The starting design is an antibody Fv modelled against an ANTAR domain-containing protein from an unclassified Streptomyces. The structures and binding outcomes here are all computed predictions, with no experimental affinity data behind them.

Target: MDRSRSTAPARGEAPASPGGAGPARRIGELRREARRLQEALVSHAVVDQATGVIITLGALRPDEGLEVLRSVSRRTGRALADVARLIVEWPSRDRLPDDVGPALRAALEEAGGG

Starting design: VH: EVKLVESGGGLVKPGGSLKLSCAASGFNIVFFYLSWIRQTPEKRLEWVATIEPFDGEEYYPDSVKGRFTISKDNARNTLYLQMSSLRSGDTALYYCTRRRVLQSGASVWGQGTTVTVSS VL: DVLMTQTPLSLPVSLGDQASISCRSSQSLLSSSGGNRLEWYLQKPGQSPKLLIYKASNRFSGVPDRFSGSGSGTDFTLKISRVEAEDLGVYYCFQSDGDQLTFGSGTKLEIK

Co-folded model of the target and the binder:
């Protein structure tokens, strides 16, 4: 019969008992997983926002807008989410970076011309 | 709801200066090609200036280059045309227009503002 | 420097007639991607110009199908299959190829 007395008083007591994976380790794993999922959701939202801007620029269909964004990523070597953030922030900055603007112009011409 | 409104026109003597404004509503000017186009008393349409959205490069015909400057204020959603060294040939109704990057044409025009250059 | 020549300068018609307006450019307006950078505008009395046709042959949203644009390279035509009173005004062609933008001189469509 294990001691239900491992209920030691609420004092900050001895280190956790030896044996099996502790609850603290599992909680830490779940926290890291939740943060990673949250970061992925934010990245998708930014990509969707940038795609909407691109659709407006060219009067494009949604699938065409996403492909333009991917083309800019390829042309500049920047990650897709980073290009997306630059496009969403464009109104605040008044211009795009020197590599992104020309790449976006070229990608839009490719999409409109075929 | 998309709208452009020009202002700042008036009577000015040759050699004078004038600054036109174009207030945009219903859209964000940062994403568009924006142009000034003028209509002479003879009803000819003449392109005057364009500012592109990417790097803000400015384009002018030779007839106004060095005398006119297009600019914009994205925070105020407003386009400008600074005109200097005005000549009688600059007398016109000045429109602002917008067009999409893929050049689907100038689908939005203001009502225009009149500039008269006369002694 | 791209010159745009419109003919005729004045086109008197009766309502219901077909009308045809020509625009010729001094340089080819055909882009490397195959599109012609030519537009047509109508200015009705007391109004701002309005876009009718872009890329030589594409009708802008809301433009009636009696308007059609054709041509490629240097020679372009706007046709109105059946002229209505609301079609009267001055028609302008416009080239948007490159860094220099140019209007034609205009064609006034008016009642005989």
């Amino acid at each position: 019969m294990d001691r239900s007395r491992s209920t030691a008083p609420a004092r900050g007591e001895a280190p956790a008992s030896p044996g099996g994976a502790g609850p603290a380790r599992r909680i830490g794993e779940l926290r890291r997983e939740a943060r990673r999922l949250q970061e992925a959701l934010v990245s998708h939202a930014v990509v969707d926002q940038a795609t909407g801007v691109i659709i407006t620029l060219g009067a494009l269909r949604p699938d065409e807008g996403l492909e333009v964004l991917r083309s800019v990523s390829r042309r500049t070597g920047r990650a897709l989410a980073d290009v997306a953030r630059l496009i969403v922030e464009w109104p605040s900055r008044d211009r795009l970076p020197d590599d992104v603007g020309p790449a976006l112009r070229a990608a839009l011409e490719e999409a409109g011309g075929g | 709801e998309v709208k452009l409104v020009e202002s700042g026109g008036g009577l000015v003597k040759p050699g004078g200066s004038l600054k036109l404004s174009c207030a945009a509503s219903g859209f964000n000017i940062v994403f568009f090609y924006l142009s000034w186009i003028r209509q002479t008393p003879e009803k000819r349409l003449e392109w005057v200036a364009t500012i592109e959205p990417f790097d803000g490069e400015e384009y002018y015909p030779d007839s106004v280059k060095g005398r006119f400057t297009i600019s914009k204020d994205n925070a105020r959603n407003t386009l400008y045309l600074q005109m200097s060294s005005l000549r009688s040939g600059d007398t016109a109704l000045y429109y602002c227009t917008r067009r999409r990057v893929l050049q689907s044409g100038a689908s939005v025009w203001g009502q225009g503002t009149t500039v008269t250059v006369s002694s | 420097d791209v010159l745009m020549t419109q003919t005729p300068l004045s086109l008197p018609v009766s309502l219901g007639d077909q009308a045809s307006i020509s625009c010729r450019s001094s340089q080819s307006l055909l882009s490397s991607s195959g599109g012609n950078r030519l537009e047509w505008y109508l200015q009705k009395p007391g109004q701002s110009p309005k876009l009718l046709i872009y890329k030589a042959s594409n009708r802008f949203s809301g433009v009636p199908d009696r308007f059609s644009g054709s041509g490629s390279g240097t020679d372009f035509t706007l046709k109105i299959s059946r002229v209505e009173a609301e079609d009267l005004g001055v028609y302008y062609c416009f080239q948007s190829d490159g860094d220099q933008l140019t209007f034609g001189s205009g064609t006034k469509l008016e009642i005989k």

Residues are numbered sequentially along each chain, not by an antibody scheme. Binder residues are marked heavy or light, and all others belong to the target.

The heavy chain makes most of the contact with a largely helical site. CDR-H1 rests on W90 and P91, CDR-H2 reaches from W90 to R105 and L108, and CDR-H3 follows T56 to L60. The light chain meets the edge of the site at G113.

## Round 1: CDR-H2

The substitutions are heavy E52→A, P53→V and F54→P. Heavy E52 forms a salt bridge with R105, and heavy P53 rests on W90. Heavy F54 lies among W90, G101, L104, R105 and L108, with a backbone hydrogen bond to L96.

By prediction, this is probably a neutral change, and the starting design remains the working design. The salt bridge goes, but heavy V53 finds L57, heavy P54 lies against W90, L96, L104 and R105, and heavy D55 settles against G101 and R105. The rearranged contacts may offset the losses.

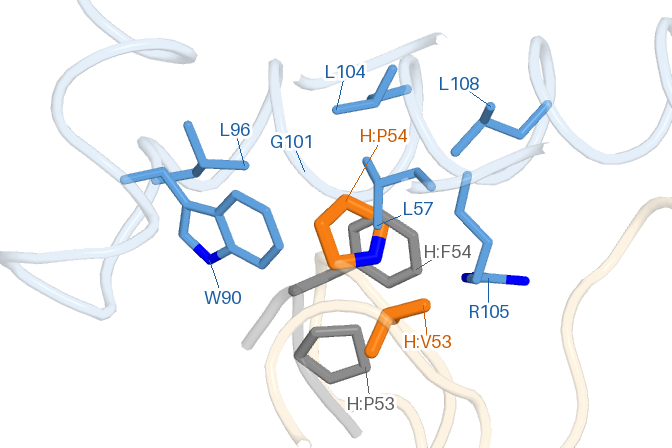
Heavy F54→P and P53→V near W90, L57 and R105, with old side chains gray, new ones orange and target residues blue. In every panel, a dashed line is a polar contact in that particular model; the text goes by what most predictions agree on, which may be fewer bonds.

## Round 2: CDR-H3 and CDR-L1

Heavy L102→D comes with light S33→V and R37→A. Heavy L102 sits against G58, L60, L108 and G112, light S33 touches G113, and light R37 grazes E109.

In this model, the substitutions appear to leave the binder much worse at binding, and they are dropped. No reliable pose emerges. A carboxylate among the target's leucines would be costly to strip of water, though the light substitutions may contribute.

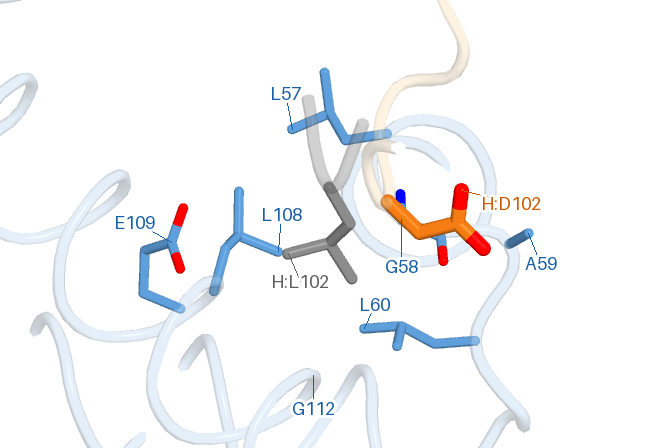
Heavy L102→D laid onto the earlier pose, near G58, L60 and L108.

## Round 3: CDR-H2 and CDR-H3

This round combines heavy P53→Y, D55→E and L102→R. Heavy P53 contacts W90, heavy D55 only brushes R95, L96 and P102, and heavy L102 occupies the patch between L60 and L108.

Predicted binding worsens sharply, so the working design stands. The variant has no dependable placement. Tyrosine may crowd W90, and a long, charged arginine may fit the leucine patch poorly.

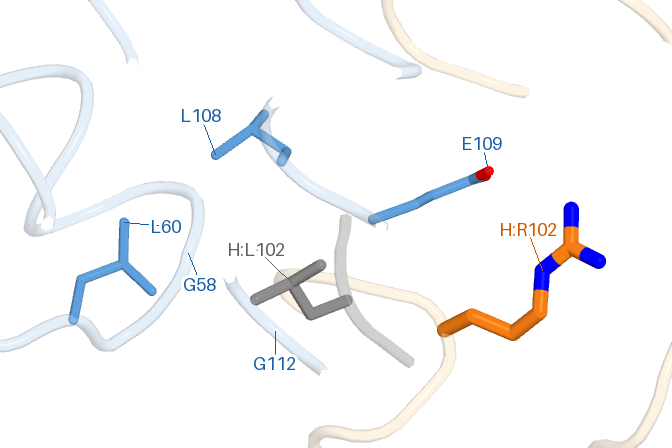
Heavy L102→R with G58, L60, L108 and G112.

## Round 4: CDR-H1 and CDR-H3

Here the substitutions are heavy N28→D, F31→D and L102→Q. Heavy N28 skims P91, heavy F31 covers V53, L57, W90 and P91, and heavy L102 meets L60 and L108.

The computed effect is strongly unfavorable, and the set is discarded. With no trustworthy pose, the cause is uncertain, but a short, acidic aspartate seems ill suited to the nonpolar surface that heavy F31 covers.

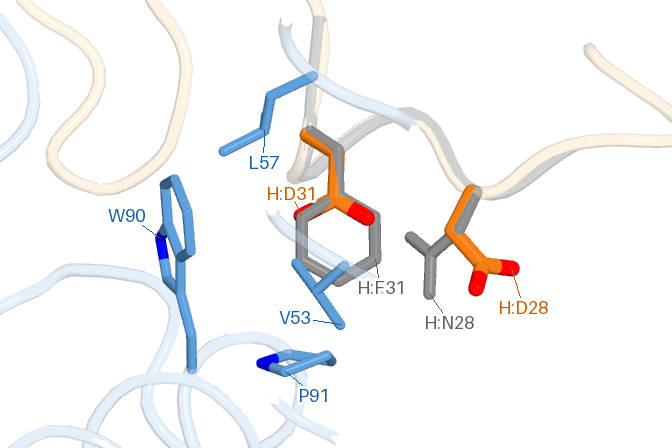
Heavy F31→D and N28→D laid onto the earlier pose, beside V53, L57, W90 and P91.

## Round 5: CDR-H1 and CDR-H3

Heavy V30→Y is paired with heavy V101→Q. The first valine touches W90 and P91. The second contacts L57 and L108 and shares a backbone hydrogen bond with L57.

The variant is predicted to be a weaker hit than the working design and is set aside. Its position on the target is unresolved. Tyrosine may be too bulky beside P91, or glutamine too polar between the leucines.

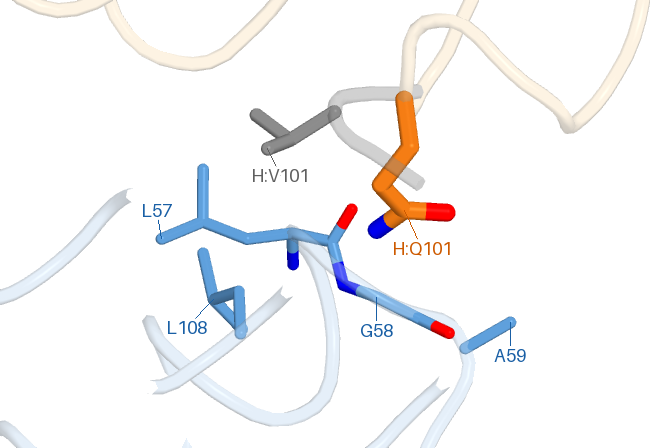
Heavy V101→Q laid onto the earlier pose, near L57 and L108.

## Round 6: Across the heavy loops

The substitutions are heavy V30→M, F54→M and R100→E. Heavy V30 and F54 both touch W90, the latter also reaching L104 and L108. Heavy R100 hydrogen-bonds to the T56 backbone and leans on A59.

This is probably a much worse binder, by prediction, and is not kept. No convincing pose forms. Glutamate cannot donate arginine's hydrogen bond, and flexible methionines may fit around W90 less snugly.

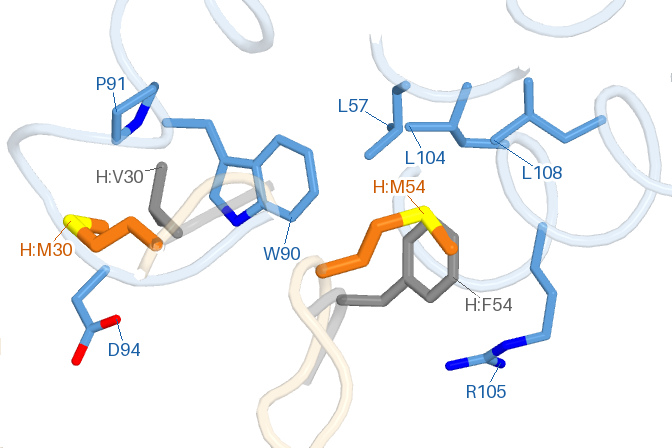
Heavy F54→M and V30→M around W90, P91, L104 and L108.

## Round 7: CDR-H2 and CDR-H3

Heavy P53→L and F54→L replace residues lying against W90, while heavy R100→M replaces the hydrogen-bond donor to T56.

In the model, binding appears far worse, and the working design is unchanged. Again the pose is uncertain. All the new side chains are hydrophobic, so greasiness alone seems insufficient: loop shape or the bond to T56 may matter.

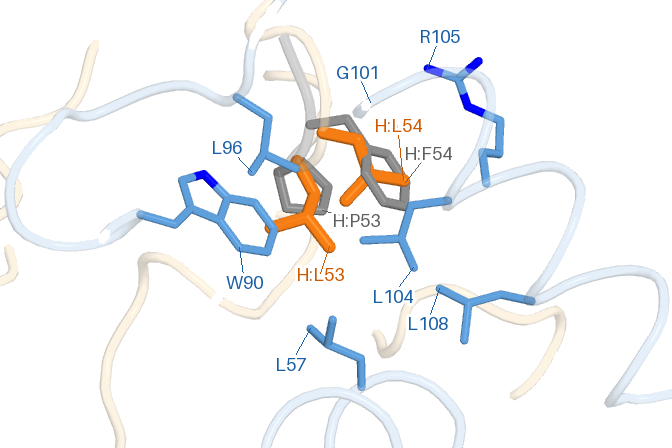
Heavy F54→L and P53→L near L57, W90, L104 and L108.

## Round 8: CDR-H1 and CDR-H2

This round makes heavy V30→A, E52→D and D55→N. The old residues respectively touch W90 and P91, pair with R105, and graze R95, L96 and P102.

Predicted binding holds, and the substitutions are not carried forward. Heavy A30 retains only P91, heavy D52 preserves the salt bridge, and heavy N55 makes a backbone hydrogen bond with R95. Heavy Y33 also bonds to R105, while heavy P53 loses its packing on W90. Gains and losses plausibly cancel.

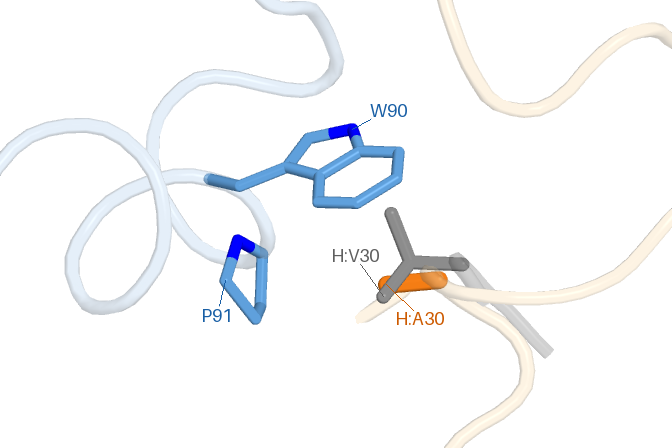
Heavy V30→A beside W90 and P91.

## Round 9: Across the heavy loops

Heavy F32→Y, D55→N and S104→R are made together. Heavy D55 lightly touches R95, L96 and P102, and the other two have no lasting target contact.

The computed effect is favorable, and this becomes the working design. Heavy N55 hydrogen-bonds to the L96 backbone, while heavy Y32 and R104 still lack steady contact. R105 loses its salt bridge with heavy E52 but gains one with light D99, plus hydrogen bonds with heavy Y33 and light D97. That reorganization may explain the gain. Heavy D55→N also appears in neutral round 8, so it cannot take sole credit.

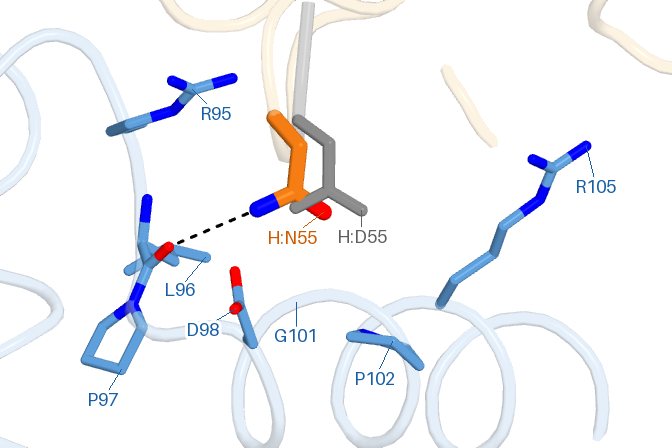
Heavy D55→N near R95, L96, P102 and R105.

## Round 10: CDR-H2 and CDR-H3

The substitutions are heavy P53→Y, F54→V and L102→F. Heavy P53 now has a backbone hydrogen bond with W90, heavy F54 spans W90 to L108, and heavy L102 still meets G58, L60, L108 and G112.

The variant is predicted to be a far weaker hit and is dropped. It finds no reliable pose. The added rings may be too bulky. Losing heavy F54 need not be the cause, since proline there is tolerated in round 1.

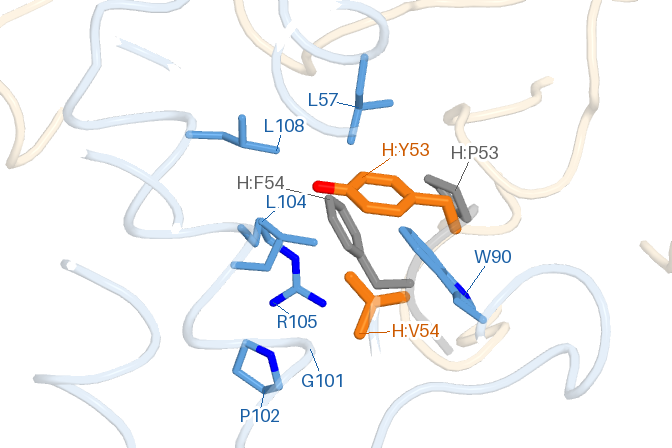
Heavy F54→V and P53→Y near W90, L104, R105 and L108.

## Round 11: CDR-L1

Light G34→S accompanies light R37→H. The glycine has no steady contact, and the arginine just reaches G114.

The prediction is a probably worse binder, so the round 9 design stays. Light S34 touches G114, and light H37 holds no contact. Light S33 leaves G113, and R105 loses its hydrogen bonds with heavy Y33 and light D97. Those losses may outweigh the new packing, which includes heavy V101 against L57.

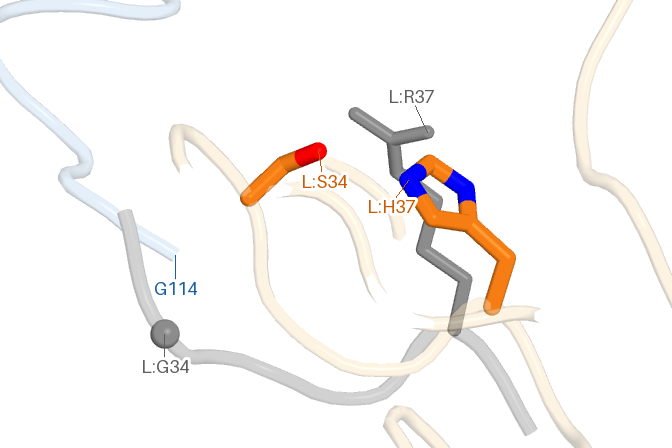
Light G34→S and R37→H near G114, with the old binder laid onto the new pose.

## Round 12: CDR-H3 and CDR-L1

Heavy L102→T joins light S33→Y and R37→Y. Heavy L102 lies against G58, L60, L108 and G112, light S33 contacts G113, and light R37 grazes G114.

In this model the binder appears better at binding, and all three substitutions enter the working design. Heavy T102 gives up L60 but keeps the other contacts and hydrogen-bonds to the G58 backbone. Light Y33 lies along E109 and E110, while light Y37 brushes E109 and G113. Threonine may suit this spot by combining a small packing surface with a hydroxyl, though the tyrosines could equally drive the gain.

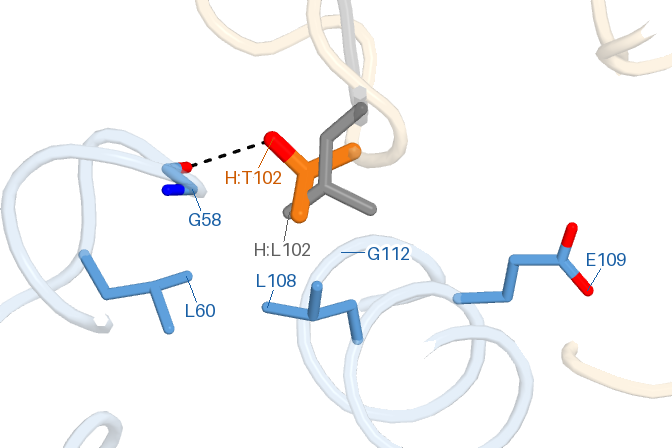
Heavy L102→T among G58, L60, L108 and G112.

## Round 13: CDR-H1 and CDR-H3

Heavy F31→R is paired with heavy V101→L. The phenylalanine covers V53, L57, W90 and P91, and the valine now contacts only L108.

Predicted binding improves, and the pair is carried forward. Heavy R31 keeps the ring's contacts and adds hydrogen bonds to the backbones of I87 and V88. Heavy L101 reaches L57, W90 and L108 and restores the backbone bond with L57, although CDR-H2 loses its bonds to L96. Unlike aspartate, arginine offers a long nonpolar stem and a tip that donates to carbonyls. Leucine probably fills the space better than valine, but neither substitution is tested alone.

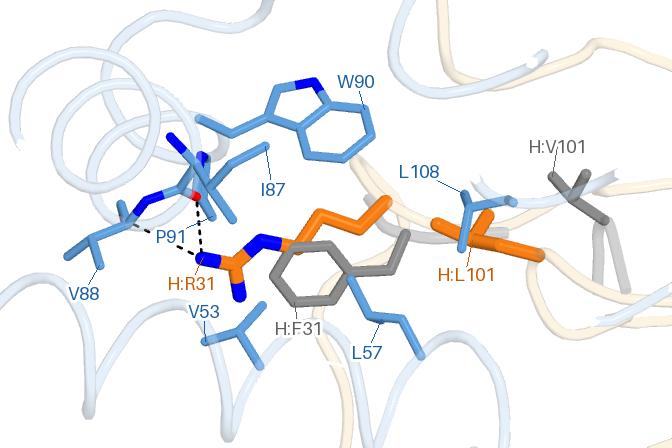
Heavy F31→R and V101→L with L57, I87, V88, W90 and L108.

## Round 14: CDR-H3 and CDR-L1

The substitutions are heavy R99→I and Q103→P, with light Y33→K. Neither heavy residue holds a steady contact, while light Y33 lies across E109, E110 and G113.

The computed effect is strongly unfavorable, and the set is dropped. Light K33 keeps E110 and G113 but forms no salt bridge. Heavy I99 makes no steady contact, and heavy P103 skims G112. Heavy R100 loses L57 and heavy R104 loses A59, suggesting that the heavy substitutions disturb the shape of CDR-H3.

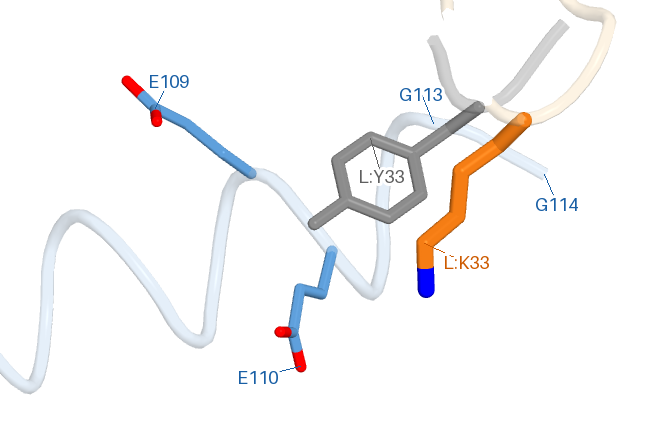
Light Y33→K beside E109, E110 and G113.

## What the predictions favor

The best design comes from round 13. It carries heavy F31→R, F32→Y, D55→N, V101→L, L102→T and S104→R, with light S33→Y and R37→Y. Its predicted binding is far better than the start's, with moderate confidence in the interface.

Final design: VH: EVKLVESGGGLVKPGGSLKLSCAASGFNIVRYYLSWIRQTPEKRLEWVATIEPFNGEEYYPDSVKGRFTISKDNARNTLYLQMSSLRSGDTALYYCTRRRLTQRGASVWGQGTTVTVSS VL: DVLMTQTPLSLPVSLGDQASISCRSSQSLLSSYGGNYLEWYLQKPGQSPKLLIYKASNRFSGVPDRFSGSGSGTDFTLKISRVEAEDLGVYYCFQSDGDQLTFGSGTKLEIK

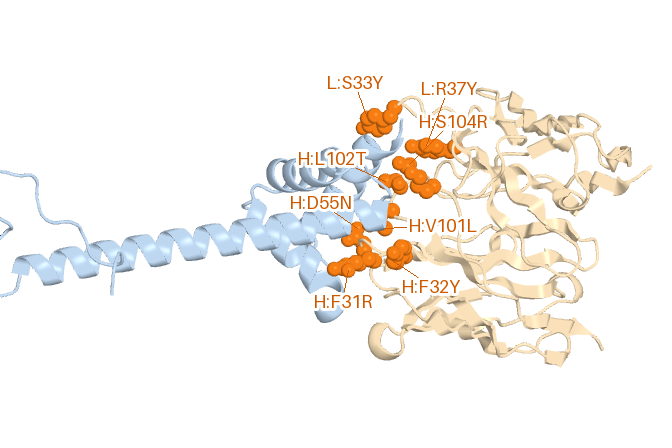
The final complex, with the target pale blue, the binder pale orange and side chains differing from the start as orange spheres.

The predictions favor covering the nonpolar surface of L57, W90, P91 and L108, using a small residue at heavy 30, proline and phenylalanine at heavy 53 and 54, and leucine at heavy 101. Around it, they favor donors to the target backbone: heavy R31 to I87 and V88, heavy R100 to T56, heavy T102 to G58 and heavy R104 to A59. R105 pairs with acids, heavy E52 and light D99 in the final model, while light Y33 and Y37 meet the E109 edge.

Every substitution is tested in company, so the cautions are inferences. The predictions argue against aspartate at heavy 31, glutamine at heavy 101, long or bulky replacements at heavy 30 and 53, and charged or bulky ones at heavy 102. They also favor keeping heavy R100, along with heavy R99 and Q103, which may support CDR-H3 without steadily touching the target.